Substitutions in a minibinder against a MarR family regulator

The target was a DNA-binding MarR family transcriptional regulator from Microbacterium sp. AK009.

Target sequence: MTADSVSRAHTAGAVSGASQAQVEEALLNATPQAMTGALALVGIGTLVRKLLDERLGESGMSVRHLSVLGHVRGRPGMSMAELAQRIGITNQSMHTTVHQLLERGLIEPAGPLSRGRSSALRITPDGTHQLMQALNVVAEVDQIVNLDKHTTSAILDAAVRIAKR

Starting binder sequence: MSEEEKDDLLEQFKEKLIDLSYTIAKNPDNPAKIERSFDDVFDFSFSLDDLGIDPDLAFFLFFFFFFF

The predicted pose of the binder on its target:
């Protein structure tokens, strides 16, 4: 379960084994001191998001679809405005994404009694199957990123500190 | 709620995110187990929301950072 891999935080030398494009992108995303943790997280997050969208795209999904579908699964009946706020996208983007998921039968209105408030949404059985397949894609990408548990925990600790502000 | 109590809840949330990641990786052919672990993480995240811990930024970052 725990890989004995070298973490990114400990290995300046690991870049000697990386492609030139990967090294150049990391360096170009840096400001004059090149190596702040915040800029590194923005840079790697961008790269991983792109990889996720590429792999999810093979089944017609995106990270945005996954996020919306997961939130609808986790809290049925949440309004579209509340969903948009939690996910961090505009109301227009939310309406577009919700329409796409509705059209594909992955979500549905939560019944007629939600009439008069923005229609509440719930996941369908097809949506649940698609969500689980998408989570498997996420796990495959996680193996490519290949962070050890200590590095993952440190990233989560940083996220907790940001959340407490 | 005290800062110690908030710290404990956020640590529990971190543990649940790690458990979800582990469950997905270890059970690729058992969707019911993945569903249960996923639902546990989301139920806990809404409990944090109810307690006034800032949910939008923290949960958005956790969701995307944790799964890559």

All structures and binding effects described here are computed estimates that only experiment could confirm.

1. The binder bearing F42L and F65I was predicted to perform like the starting design, which had no reliably modelled binding arrangement. In the variant, L42 on binder helix 2 lay against target G74, while I65 on helix 3 found no consistent partner. The starting sequence remained the working design.

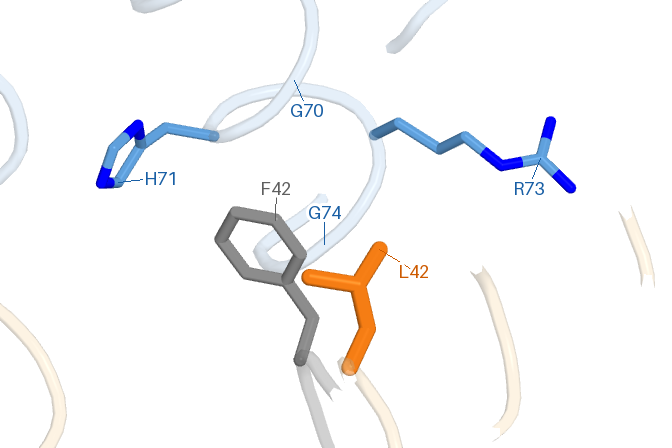
F42L near target G70, H71, R73 and G74, with the old side chain gray, the new one orange and target residues blue. Dashes in these pictures mark polar contacts in a single prediction; the text counts only contacts that most of the models share.

2. Carrying D7I and K26R, the binder was expected to attach about as firmly as the working design. These helix 1 substitutions removed a negative charge and exchanged one basic side chain for another. Neither sequence could be placed reliably on the target, so no contacts could be compared, and the pair was set aside.

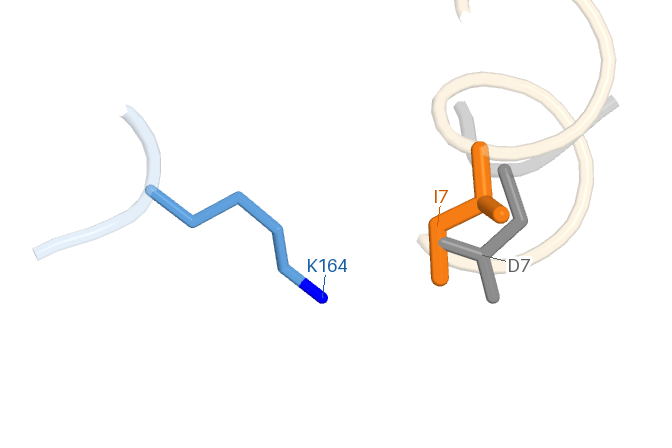
D7I near target K164.

3. Computed assessment placed F38Y, D43R and F46Q, all on helix 2, level with the working design. The ring of Y38 rested on target L131 and L135, but R43 made no lasting contact and Q46 only grazed target G74 and R75. None was retained.

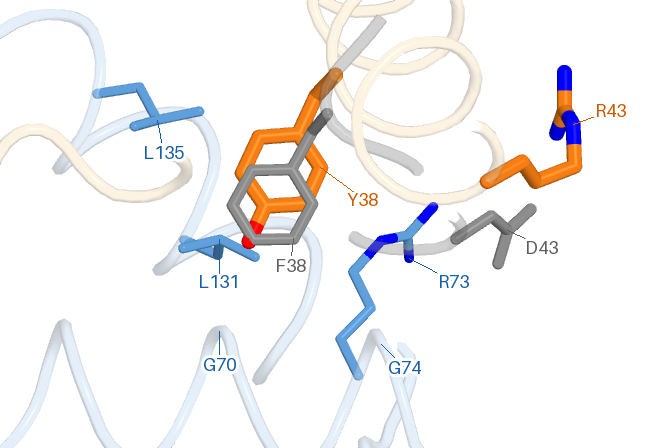
F38Y and D43R near target G70, R73, G74, L131 and L135.

4. P31N and F63R were evaluated next, and this binder was predicted to bind more strongly than the working design. It adopted a defined position, with N31 on helix 2 against target M132 and R63 on helix 3 touching target I87 and hydrogen bonding to its backbone. Arginine can donate hydrogen bonds where phenylalanine cannot, and replacing proline may also have altered the start of helix 2. Their effects were not separated, and both entered the working design.

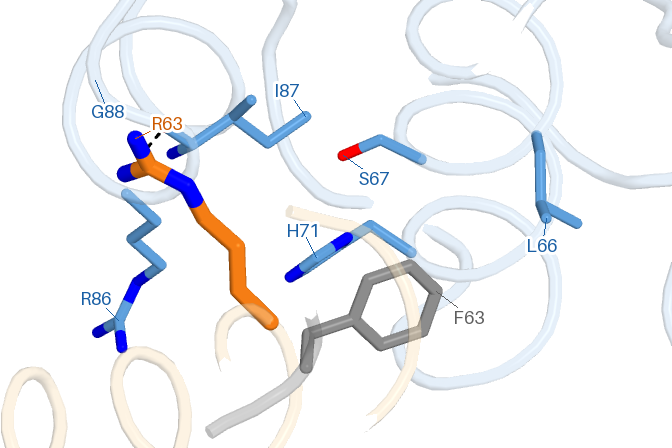
F63R near target S67, H71, R86, I87 and G88.

5. For the I34Q, F38D and D56E variant, expected binding was far weaker than the working design's. On helix 2, I34 had contacted target M132, and F38 had lain against target G70, R73, L131 and L135. D56 on helix 3 had formed a salt bridge with target R86. The variant no longer docked reliably and was discarded. Since D56E preserved the charge, polar groups on the largely greasy patch were the likelier cause, though no substitution was isolated.

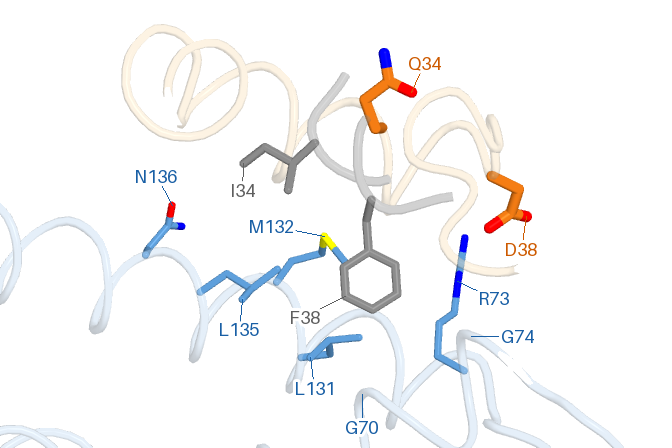
F38D and I34Q, laid onto the earlier design's pose, near target R73, L131, M132 and L135.

6. Introduced into the working design, L57F and F64V produced no net change in predicted binding. On helix 3, L57 had brushed target V160, A163 and K164, whereas F57 held no stable contact. F64 had rested on target I155 and A159, while the smaller V64 just reached L156. Binder F67 also left target S67. The contacts did not explain why these losses were tolerated, and neither substitution was kept.

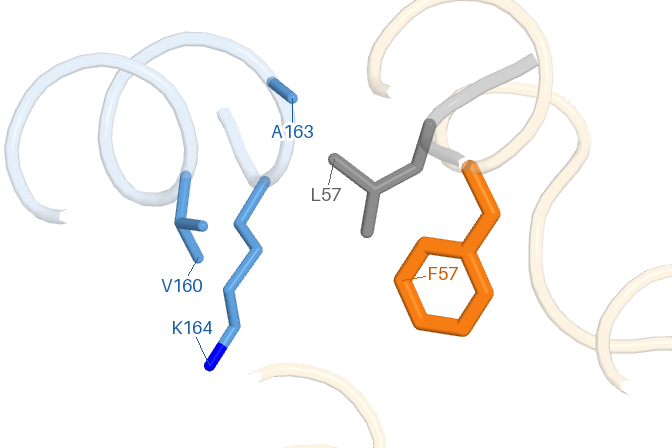
L57F near target V160, A163 and K164.

7. The binder bearing I24E was predicted to underperform the working design. I24 on helix 1 had sat against target L135 and A139, and with glutamate there the complex could no longer be modelled with confidence. These nonpolar partners could not compensate a carboxylate for losing its surrounding water, which probably accounted for the decline. Isoleucine stayed.

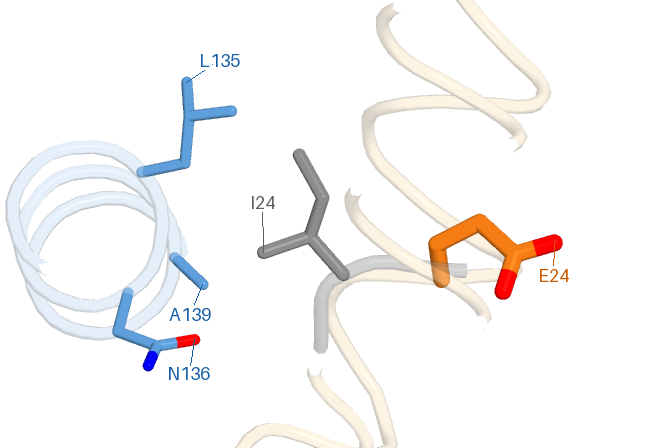
I24E near target L135, N136 and A139.

8. Carrying F46R and F59D, the binder was expected to attach more firmly. F46 on helix 2 had leaned on target R75, whereas R46 hydrogen bonded to the backbone of target G74. F59 on helix 3 had touched target R86; D59 kept that contact and formed salt bridges with R75 and R86. Binder S45 also gained a hydrogen bond to target R75. Polar partners apparently suited this basic region better than aromatic rings, and the pair was carried forward.

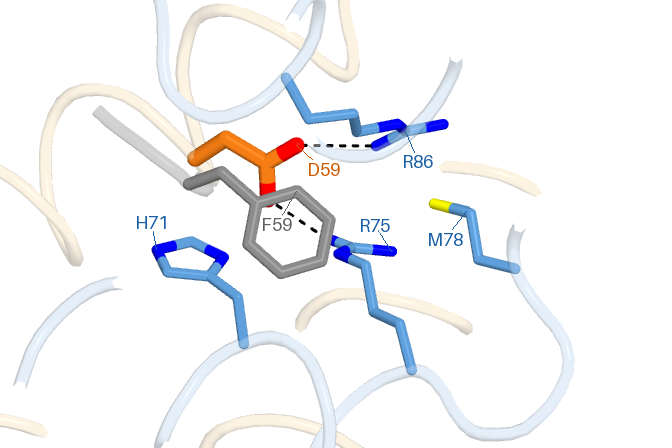
F59D near target H71, R75, M78 and R86.

9. Modelling placed F67P level with the working design. In the binder's terminal loop, phenylalanine had contacted target L52, while proline met V63. Binder L57 and F64 gained contacts with target V160 and L156, and the backbone of binder F68 hydrogen bonded to target R49. However, binder P28 lost its backbone bond to target N136, and binder L61 left target A159. Gains and losses may have cancelled, and F67 was retained.

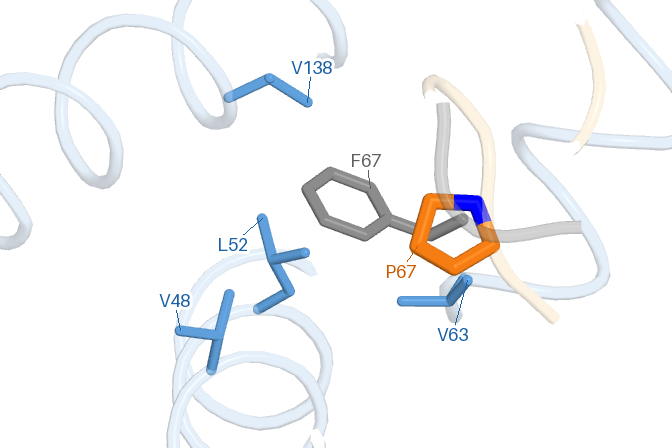
F67P near target V48, L52, V63 and V138.

10. On evaluation, the binder with D49Q and F60I was predicted to bind about as strongly as the working design. Neutral Q49 on helix 2 only skimmed target R75 and R86, with which aspartate had formed salt bridges. I60 on helix 3 kept phenylalanine's contact with target A163 but not A159. Binder S45 and L61 also lost their respective contacts with target R75 and A159. Binder D59 may have supplied enough negative charge alone. The working design was unchanged.

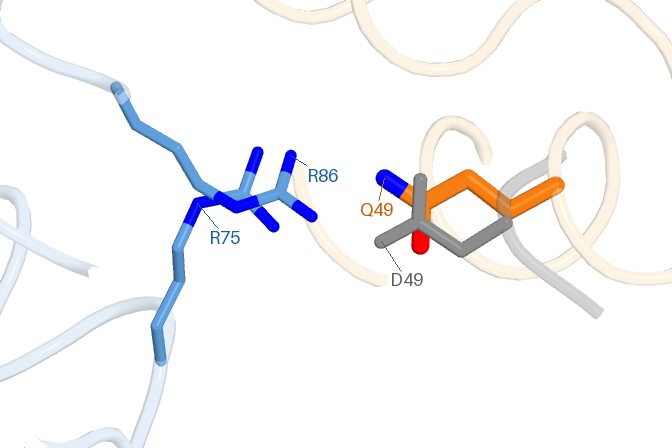
D49Q near target R75 and R86.

11. For the D59S and F67I variant, expected binding was on par with the working design's. Serine gave up the salt bridges to target R75 and R86 but still touched R86 and hydrogen bonded to it. In the loop, I67 met target S67 and I87 instead of L52. A charge at binder position 59 thus appeared dispensable here, perhaps because binder D49 remained. Neither substitution was adopted.

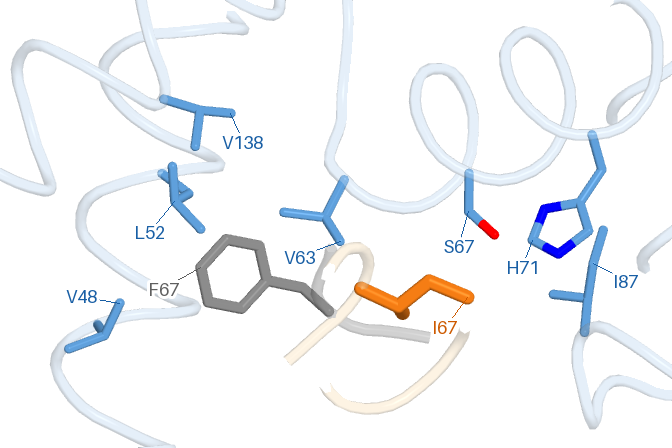
F67I near target L52, V63, S67, H71 and I87.

12. Introduced together, F60A and F68A produced a gain in predicted binding. A60 kept the contact with target A159 but lost A163. At the chain's end, F68 had lain on target R49 and V63, whereas A68 made a backbone hydrogen bond to R49. Binder K14 reached target S153, binder L61 shifted from target A159 to L156, and binder R63 bonded to the backbone of target Q85. Binder F62 and R63 lost packing against target H71 and I87, respectively. Removing bulky rings may have let the binder settle more favorably, and both alanines were kept.

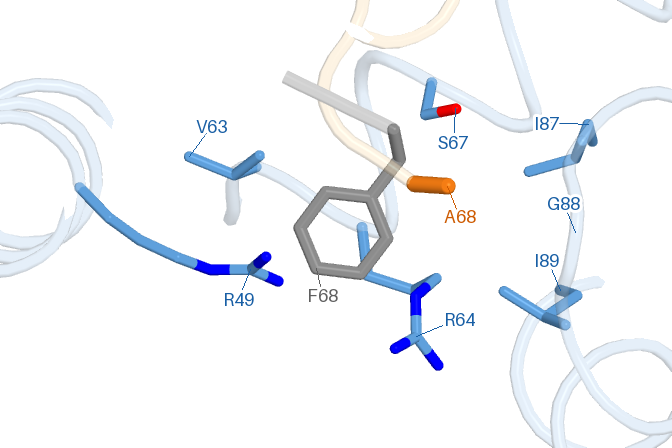
F68A near target R49, V63, R64, S67 and I89.

13. The binder bearing D49E was predicted to perform like the working design. The longer acid preserved the salt bridges to target R75 and R86, probably accommodated by the flexible arginines. Binder F66 and A68 gained contacts with target S67 and I89, while binder S45 lost its hydrogen bond to target R75. Aspartate remained.

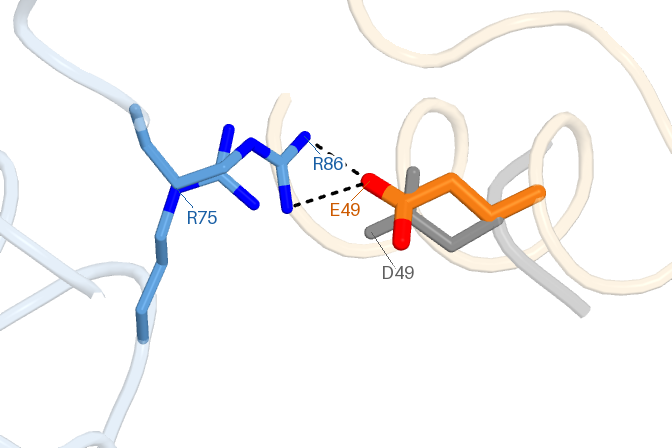
D49E near target R75 and R86.

14. Carrying F67P, the binder was expected to attach more firmly than the working design. F67 had only brushed target V63 and S67, whereas proline nestled against V63 and made a backbone hydrogen bond to S67. Binder F66 gained target S67 and G70, and binder F64 moved from target A159 to T152, although the binder's I24 lost target A139 and its R63 lost target Q85. The same substitution had been neutral in variant 9, suggesting that proline's restricted backbone helped only with alanine at binder position 60, 68 or both. It joined the working design.

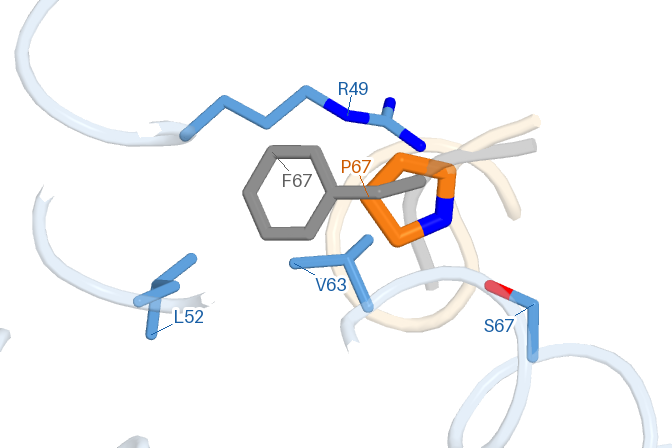
F67P near target R49, L52, V63 and S67.

15. Computed assessment placed Y22E, F62L and F66L above the working design. On helix 1, tyrosine's packing against target K149 gave way to a glutamate salt bridge. L62 on helix 3 remained marginal, grazing target H71 as well as R75. In the loop, the new leucine kept phenylalanine's contacts with target L66, S67, G70 and H71, though not its backbone bond to S67. Binder I24 regained target A139. The charge pair was a plausible contributor, but was never tested alone. All three were carried forward.

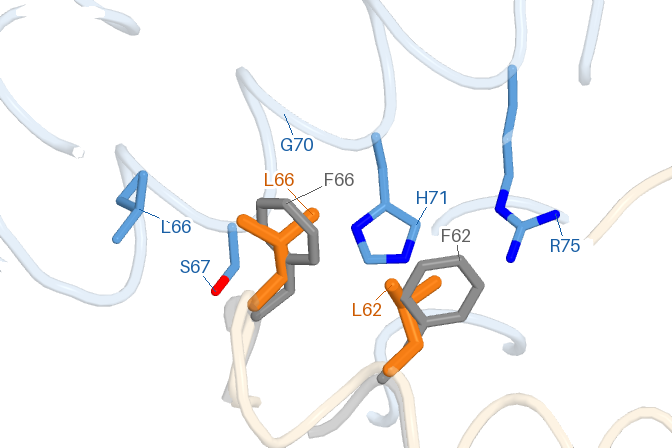
F66L and F62L near target L66, S67, G70, H71 and R75.

16. When F38L, L61F and R63H were evaluated, the binder was predicted to bind more weakly than the working design. L38 scarcely reached target R73 and L131, losing G70 and L135. F61 on helix 3 kept target V160 but lost L156, and H63 bonded to the backbone of target I87 but no longer R86. Binder F64 gained target A159, while binder I18, I24 and S45 lost target K149, A139 and R75, respectively. Shorter side chains at 38 and 63 may have fitted less well, though the cause was not isolated. The variant was dropped.

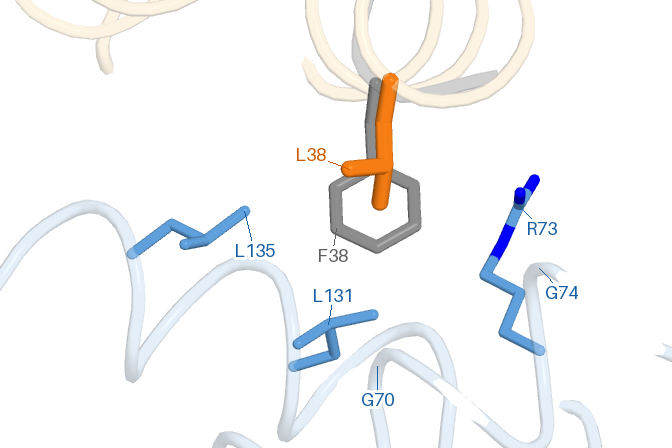
F38L near target G70, R73, G74, L131 and L135.

17. For the I18S variant, expected binding was on par with the working design's. I18 on helix 1 had touched target K149 and L156, while serine had no regular partner. Binder K14 and A60 lost target S153 and A159, and binder F64 moved from target T152 to A159. The contacts did not account for the tolerance, and isoleucine was retained.

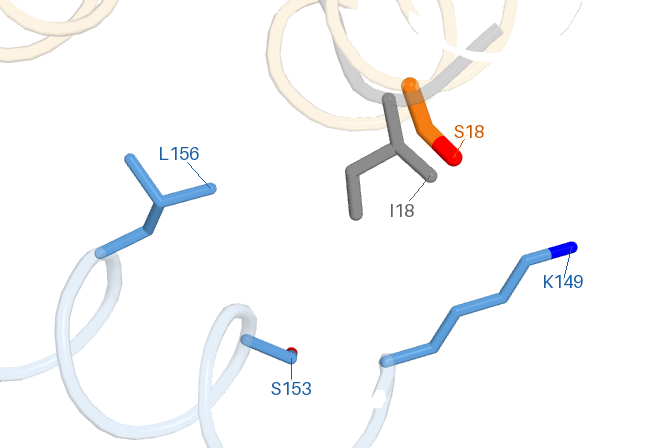
I18S near target K149, S153 and L156.

18. Introduced into the working design, I24M and D39I produced no net change in predicted binding. Methionine preserved contact with target L135 and A139 and added V138, consistent with a nonpolar preference there. I39 on helix 2 replaced a salt bridge to target R73 with simple packing. Binder D29 and N31 replaced P28 in hydrogen bonding to target N136, binder I34 gained target L135, and binder E35 lost packing against target R73 and T128. Neither substitution was kept.

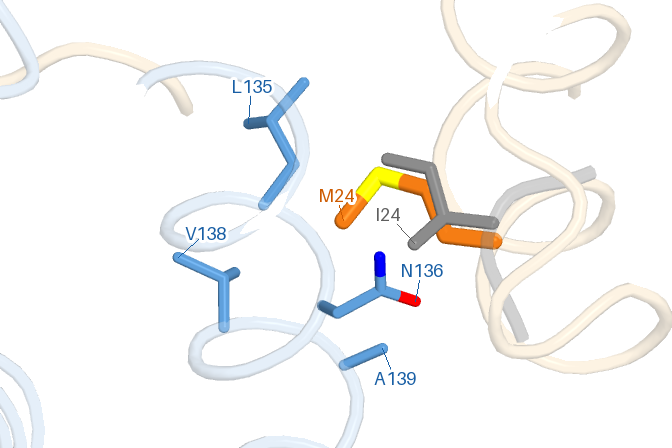
I24M near target L135, N136, V138 and A139.

The best design overall was variant 15, which had a confidently modelled interface and far stronger predicted binding than the start. It carried Y22E, P31N, F46R, F59D, F60A, F62L, F63R, F66L, F67P and F68A.

Final binder sequence: MSEEEKDDLLEQFKEKLIDLSETIAKNPDNNAKIERSFDDVFDFSRSLDDLGIDPDLADALLRFFLPA

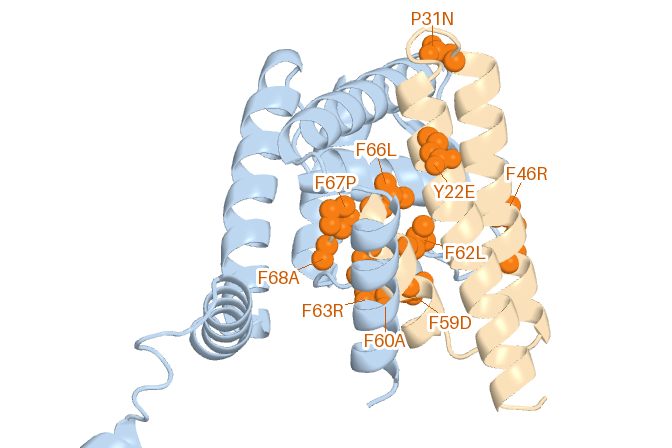
The final complex, with the target pale blue, the binder pale orange and side chains differing from the start shown as orange spheres.

The predictions favored nonpolar cover for target L131, M132, L135 and A139, supplied by binder I24, I34 and F38. Glutamate at 24 was unfavorable by itself, while polar residues at 34 and 38, or leucine at 38, appeared in combinations predicted to bind more weakly.

Around target R75 and R86, they favored acidic or hydrogen-bonding partners at binder positions 49 and 59, though either charge could be removed while the other remained. Binder R46 and R63 suited the backbone of target G74, R86 and I87. Binder E22 complemented target K149, and binder L61 and F64 covered target L156.

Toward the binder's C-terminus, the predictions favored compact side chains over a run of phenylalanines: alanine at 60 and 68, leucine at 62 and 66, and, with those alanines present, proline at 67 against target V63 and S67. The chief things to avoid were charge on the hydrophobic patch and surplus aromatic bulk in this terminal region.